# Designing a nanobody against a Massilia DUF3293 protein

The target was a DUF3293 domain-containing protein from an unclassified Massilia.

Target sequence: MDTAIPPETVAAYLAADFIVDADPSFVMHIGQRCDAIAALGASCCAFITACNPLGEPADAAINEQRQAAFAQTLTERGLTYRTGAGCDPKEEWPCEPSFLILDLPLAEAKTMGQTLKQNAIVWCGADLVPQLILLR

Starting nanobody, numbered sequentially along the chain: QVQLVESGGGLVQPRGSLRLSCAASGFTLNSSLVSWYRQAPGKEREMVSTIIVDPGYSNYSDSVKGRFTISRDNAKNTVYLHMNSLKPEDTAVYYCNAIRHNLNPWGQGTQVTVSS

Here is the predicted structure of the unmutated complex.
């Protein structure tokens, strides 16, 4: 599959922990069924960040502003979301603050990620298997 | 060997302050989301504050926003909850939780009592 995203970046996404703040909290992994998602009561969900557009590391304060603006957008659209983080199990890069957005259909999730200039999003449908969706 | 130990709880007067510590051993907190929860007698457990330890992104429940601050000391592998302007309704057992790759330990809790 041709993509503008560097191969090492795609590999990092595939290996990442996608942590969701819930009671109890849980971790999603690409391609692995995550039954904990079912407890959220959603038909689908999307894991999206506003941090580090195009995968280029940005200052933490700038990323915090991006996440705050993103959260405001989600609230204005009436979307329910939970705090999340994309983390490296090897701790070679810092976690990336993110949101798990409930009941966001795939097409809308892709548009949202594209608007935020993200390389990829994670989306999960009724099969409870998170999928990496490349946007470039 | 994986363990979280809370400390710093106690009895305090209204409008007083306390600092809770959540110290991790057997794993590093770097790639964790660490949360403080509290549970008062007869109440459901509720989230107080969270931090994505690296890069230090934090959130607060509305009930504590502006009064509590979550922070970390990576060298000590510890997360703190700085509690100011304490009220009787802050009385609860406070628990920390850390979730990361293949680990989701909870501490045993520390009691905070704000005298009425």
């Amino acid at each position: 599959m041709d993509t503008a995203i560097p191969p090492e970046t795609v590999a990092a996404y595939l290996a990442a922990d996608f942590i969701v703040d819930a009671d109890p909290s849980f971790v999603m992994h690409i391609g692995q069924r995550c039954d904990a998602i079912a407890a959220l009561g959603a038909s689908c969900c999307a894991f999206i960040t506003a941090c580090n557009p195009l995968g280029e590391p940005a200052d933490a304060a700038i990323n915090e502003q991006r996440q705050a603006a993103f959260a405001q957008t989600l609230t204005e659209r009436g979307l329910t979301y939970r705090t999340g983080a994309g983390c490296d199990p090897k701790e070679e890069w810092p976690c990336e603050p993110s949101f798990l957005i409930l009941d966001l259909p795939l097409a809308e999730a892709k548009t949202m990620g594209q608007t935020l200039k993200q390389n990829a999003i994670v989306w999960c449908g009724a099969d409870l298997v998170p999928q990496l969706i490349l946007l470039r | 060997q994986v363990q979280l130990v809370e400390s710093g709880g106690g009895l305090v007067q209204p409008r007083g302050s306390l600092r809770l510590s959540c110290a991790a051993s057997g794993f590093t907190l770097n790639s964790s989301l660490v949360s403080w929860y509290r549970q008062a007698p007869g109440k459901e457990r509720e989230m107080v504050s969270t931090i994505i330890v690296d890069p230090g992104y934090s959130n607060y429940s509305d009930s504590v926003k502006g009064r509590f601050t979550i922070s970390r000391d990576n060298a000590k592998n510890t997360v703190y909850l700085h509690m100011n302007s304490l009220k009787p309704e802050d009385t609860a057992v406070y628990y920390c939780n850390a979730i990361r790759h293949n680990l989701n330990p909870w501490g045993q809790g520390t009691q905070v009592t704000v005298s009425s």

Every structure, gain, loss and tie described here was computed rather than measured.

## 1. I52→L, H101→S

In the starting design, the first template, CDR2 residue I52 packed against target A85, C95 and P97. H101 in CDR3 hydrogen-bonded to target D17 and touched P89.

The predicted effect on binding was neutral, so the template stayed. Leucine reached the same hydrophobic patch, and serine bonded to D17 through both backbone and side chain, perhaps making the histidine ring dispensable.

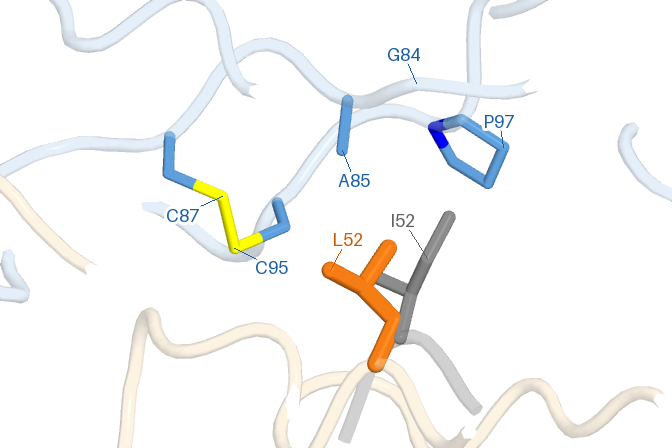
I52→L beside target A85, C95 and P97, with the old side chain gray, the new one orange and target residues blue. Here and below, any dashes link polar atoms that lie close in one sampled model; the text goes by what most predictions agree on, which may be fewer bonds.

## 2. N30→K, I52→L, I99→V, H101→S

The same pair returned with swaps at N30 in CDR1, which grazed target E91, and I99 in CDR3, which lay against target I19, S25, F26 and V27.

Predicted affinity came out ahead, and this mutant became the template. K30 packed against E91, bringing positive charge near an acid, while V99 kept only S25. Since the other pair had been neutral, these additions probably mattered, though their shares were unresolved.

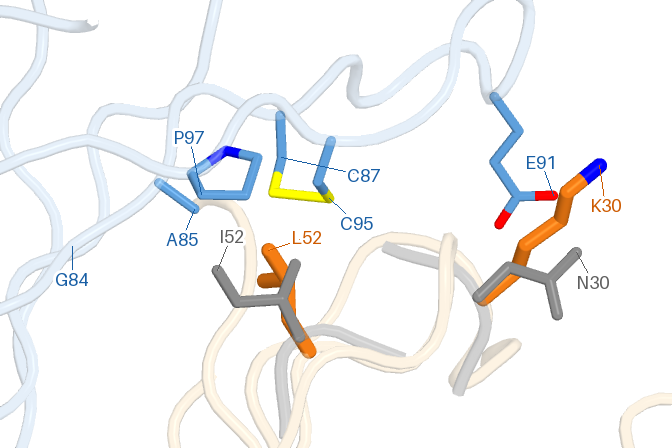
I52→L and N30→K with target A85, E91, C95 and P97.

## 3. D54→N, P55→V

In CDR2, D54 touched target P94 and formed a backbone-to-backbone hydrogen bond with C95, against which binder P55 also rested.

This mutant was probably a weaker binder than the template. N54 still bonded to C95, but V55 made only glancing contact, and binder Y57 lost its bond to the backbone of target A60. The loop may have shifted.

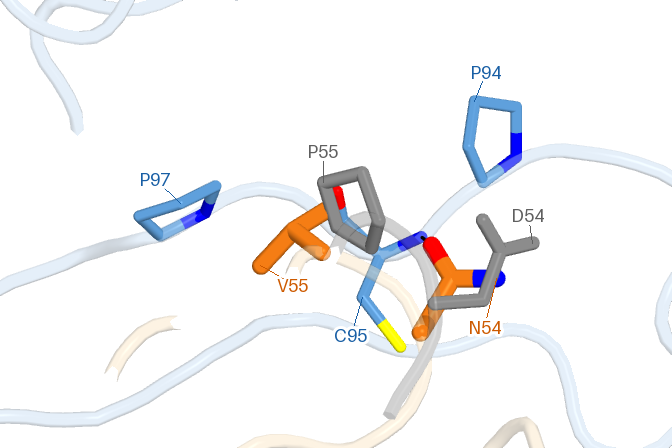
D54→N and P55→V near target P94, C95 and P97.

## 4. K30→D, L52→S, P55→E, Y57→V

K30 touched target E91. In CDR2, L52, P55 and Y57 together covered target A60, E64, A85, C95 and P97.

The computed effect was strongly unfavorable, and no reliable binding arrangement emerged. Plausibly, shrinking L52 and Y57 removed hydrophobic surface while the new acids repelled an acidic target face.

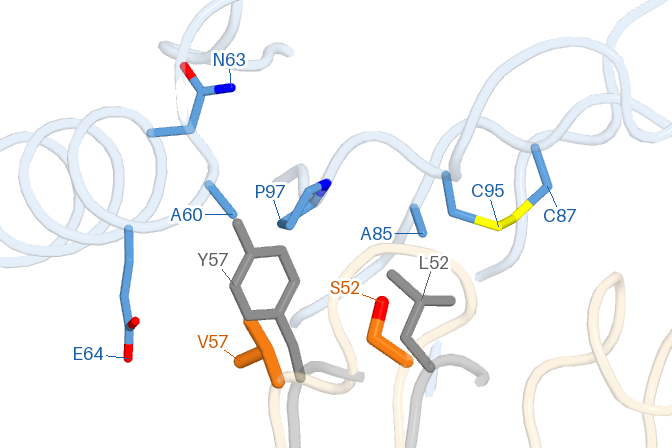
L52→S and Y57→V, laid onto the earlier design's pose, near target A60, E64, A85, C95 and P97.

## 5. T50→S, L52→I, D54→S, S101→G

T50 in CDR2 brushed target D21, L52 and D54 lay along the target's P94–P97 stretch, and S101 held target D17.

Modelled affinity fell far behind the template's. S50 gained a hydrogen bond to D21 and I52 kept leucine's partners, but S54 left P94 and G101 retained only the backbone bond to D17. Those losses, and glycine's flexibility, may have outweighed the gain.

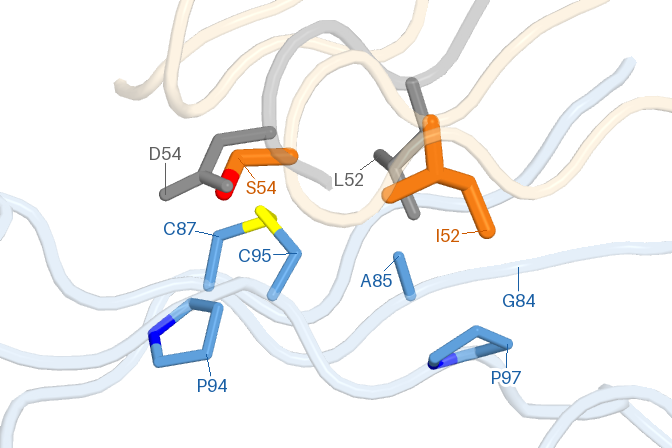
L52→I and D54→S with target A85, P94, C95 and P97.

## 6. K30→F, D54→V, Y57→W, S101→P

These binder positions had contacted target E91, P94 and C95, the A60–E64 region, and D17, respectively.

The mutant was expected to bind far more weakly, and it could not be placed with confidence. Proline has no backbone NH or hydroxyl to offer D17, a plausible cost, though the other swaps could also have contributed.

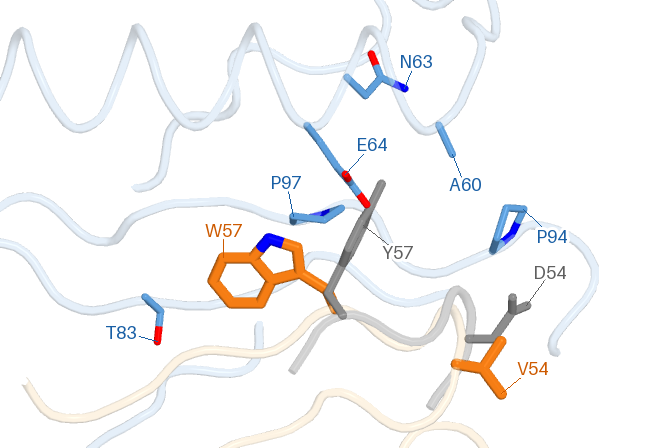
Y57→W and D54→V near target A60, E64, P94 and P97.

## 7. L52→I, V99→I, R100→K, S101→H

Positions 52, 99 and 101 reverted to their starting residues. R100 in CDR3 had salt-bridged target E91 and bonded to the backbone of P89.

The swaps were computed to be unfavorable. I99 and H101 regained their broader packing and K100 kept the salt bridge, but hydrogen bonds to the target backbone at P89, A60 and S25 disappeared. Extra packing apparently did not compensate.

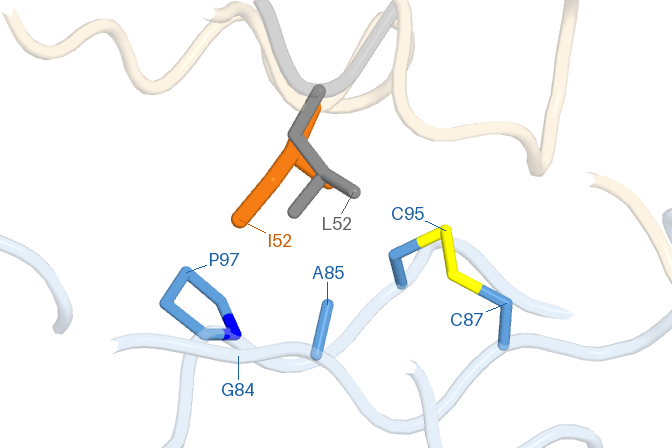
L52→I beside target A85, C95 and P97.

## 8. K30→F, L33→T, S35→G, D54→F

In CDR1, K30 touched target E91, L33 packed against target I19 and D21, and S35 had no stable partner. D54 held target C95.

Predicted affinity came out far behind. F30 still met E91, but T33 only skimmed the target, G35 remained unengaged, and F54 lost the C95 bond. Framework R45 also lost its salt bridge to target D23, so the binder may have sat differently.

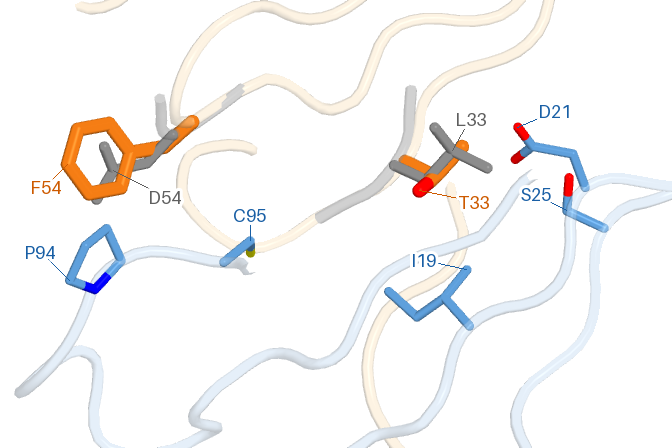
D54→F and L33→T near target I19, D21, P94 and C95.

## 9. P55→V, N102→D

P55 rested on target C95, whereas N102 in CDR3 made no lasting contact.

Carrying both swaps, the nanobody was probably a weaker binder. V55 touched target P97 instead, and D102 barely reached target H29. Binder D54 exchanged its backbone bond to C95 for a side-chain one, and Y57 released target A60, again suggesting a CDR2 shift.

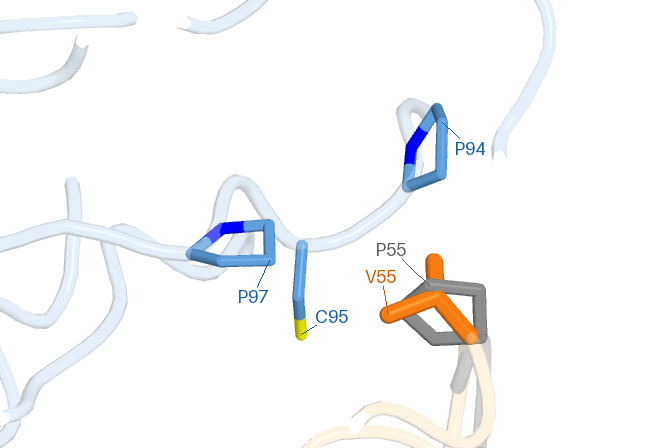
P55→V beside target P94, C95 and P97.

## 10. T28→E, S31→L, L33→V, Y57→R

In CDR1, T28 hydrogen-bonded to target E91, S31 bonded to the backbone of target D88, and L33 touched target I19 and D21. Y57 lay against target A60, E64 and P97.

The predicted effect was very unfavorable, with no dependable model of the complex. Replacing two CDR1 hydroxyls, one with an acid facing E91, may have contributed, as may losing the tyrosine.

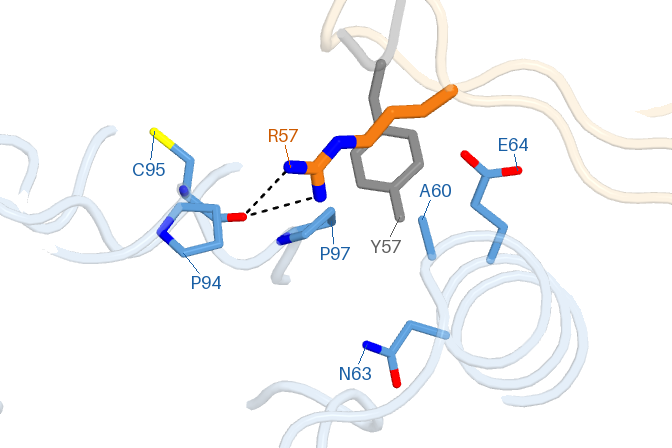
Y57→R near target A60, E64 and P97.

## 11. D54→N, N104→Y

D54 contacted target P94 and C95, and N104 in CDR3 bonded to the backbone of target S25.

Computed affinity trailed the template's. N54 preserved aspartate's contacts, while Y104 traded S25 for packing on target F26 and a bond to the V27 backbone. These contacts did not explain the decline.

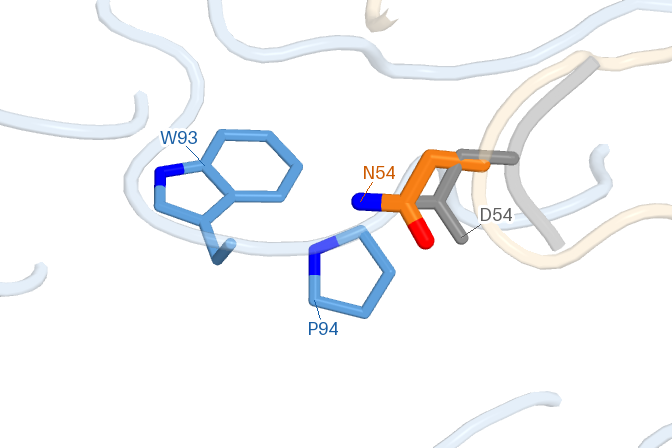
D54→N beside target W93 and P94.

## 12. S31→T, R100→K

S31 bonded to the backbone of target D88, while R100 engaged target P89 and E91.

This mutant was expected to bind more weakly. T31 kept its bond and added packing on target D88, E91 and C95. K100 kept the salt bridge but lost the P89 bond. That loss or crowding by threonine's methyl group could have been responsible.

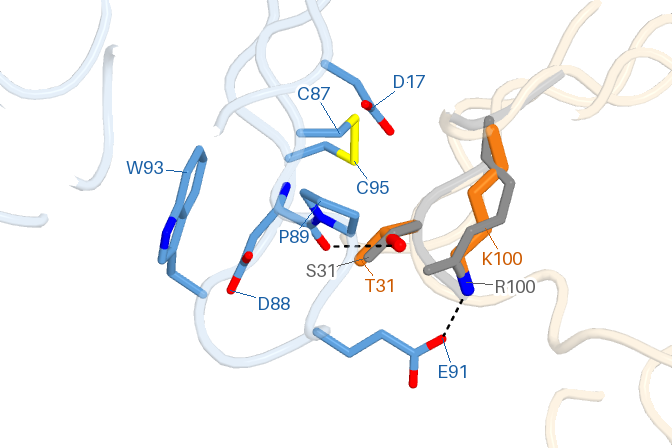
S31→T and R100→K with target D88, P89, E91 and C95.

## 13. T28→Y, L33→W, S35→N, D54→T

T28 bonded to target E91, L33 touched target I19 and D21, S35 was unengaged, and D54 held target C95.

The modelled effect was strongly unfavorable. W33 additionally reached target T83, G84 and A85, but Y28, N35 and T54 barely met the target. Bonds to target E91, C95, D88 and S25 vanished, perhaps because the large rings held the surfaces apart.

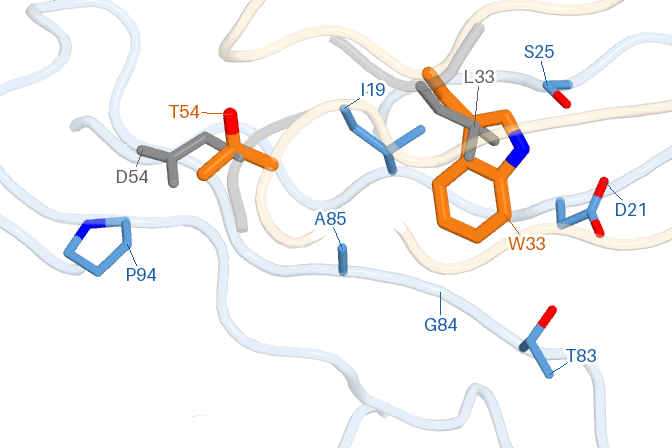
L33→W and D54→T with target I19, D21, T83, A85 and P94.

## 14. S32→A, T50→K, P55→V, R100→K

S32 in CDR1 had no steady partner. T50 grazed target D21, P55 touched target C95, and R100 engaged target P89 and E91.

Predicted affinity came out ahead, making this the new template. A32 stayed unengaged, but K50 salt-bridged D21 and bonded to target A22 and S25. V55 spread across target C95, E96 and P97, and K100 packed on P89 while retaining E91. Both V55 and K100 had appeared in losing mutants, so their value probably depended on the accompanying swaps.

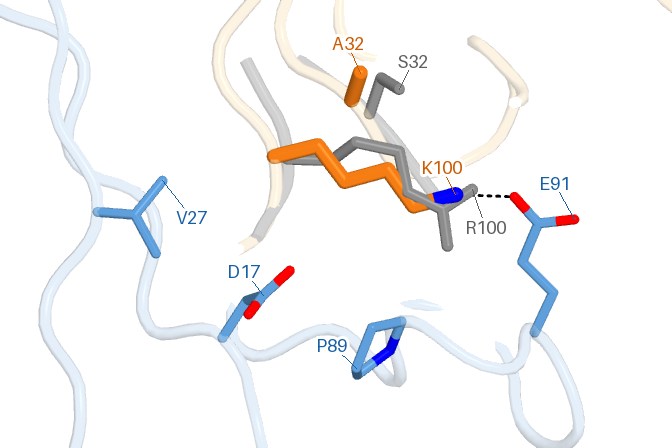
R100→K and S32→A near target D17, V27, P89 and E91.

## 15. S31→V, K50→N, V55→L, K100→F

S31 now hydrogen-bonded to target E91, K50 and K100 salt-bridged target D21 and E91, and V55 covered target C95–P97.

The resulting binder was probably weaker than the template. V31 merely packed on E91, N50 kept a hydrogen bond to D21, L55 lost target E96, and F100 hardly touched the target. Stripping polar partners from E91 was a likely cost.

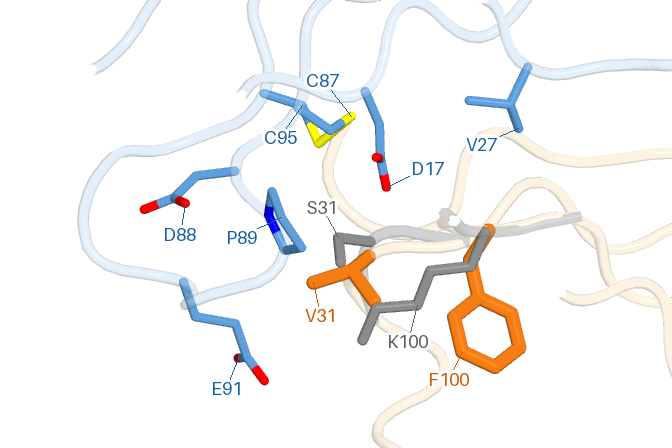
S31→V and K100→F near target D17, V27, P89 and E91.

## 16. L33→G, K50→T

L33 packed against target I19 and D21, while K50 engaged target D21, A22 and S25.

The computed effect was favorable, and both swaps were kept. G33 barely touched I19, and T50 hydrogen-bonded to D21 without a salt bridge. Binder M47, L52 and V55 gained packing on target D23, T83 and A85, respectively. Removing bulk from both positions may have let the surfaces settle closer.

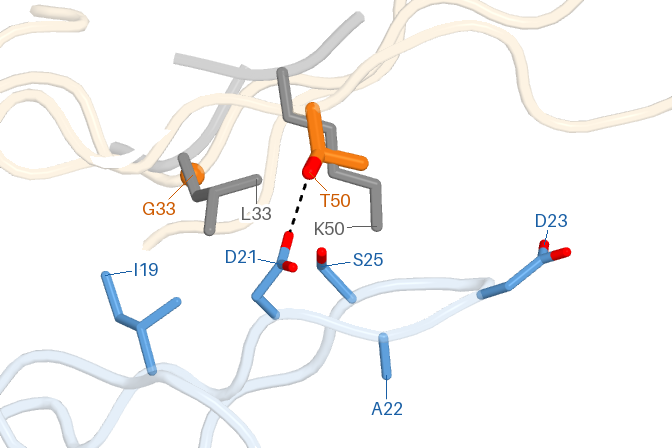
K50→T and L33→G with target I19, D21, A22 and S25.

## What the predictions favor

Mutant 16 was the best overall, with a confidently modelled interface and far better predicted binding than the start. It carried N30→K, S32→A, L33→G, I52→L, P55→V, I99→V, R100→K and H101→S.

Final sequence: QVQLVESGGGLVQPRGSLRLSCAASGFTLKSAGVSWYRQAPGKEREMVSTILVDVGYSNYSDSVKGRFTISRDNAKNTVYLHMNSLKPEDTAVYYCNAVKSNLNPWGQGTQVTVSS

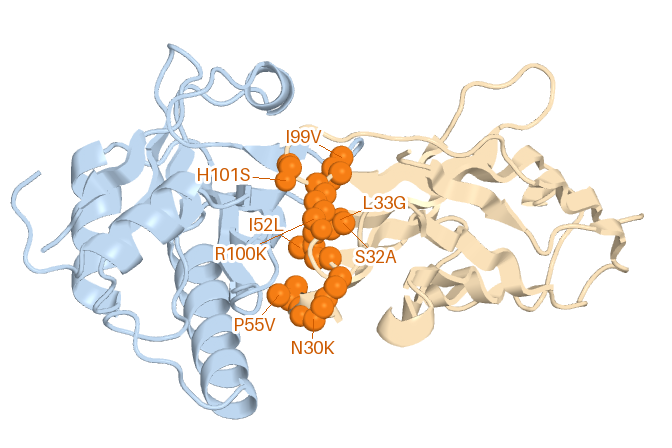
The final complex, with the target pale blue, the binder pale orange and side chains that differ from the start as orange spheres.

The predictions favored polar partners for the target's acids. Binder T28, K30, S31 and K100 surrounded E91, while the hydroxyls of S101, T50 and framework Y37 bonded to D17, D21 and D23, respectively.

Medium aliphatic side chains suited the target's strands: binder L52 on I19, T83 and G84, V55 on A85, C95 and P97, and V99 on S25 and V27. Binder D54 bonded to the target's C95 backbone, and Y57 packed on target T83. Glycine at binder position 33, paired with T50, appeared to leave useful room.

No swap was tested alone, so the cautions are tentative. The predictions argued against replacing binder D54 or Y57, enlarging binder S31, removing the hydroxyl from binder S101, and putting acids or bulky aromatics beside target E91.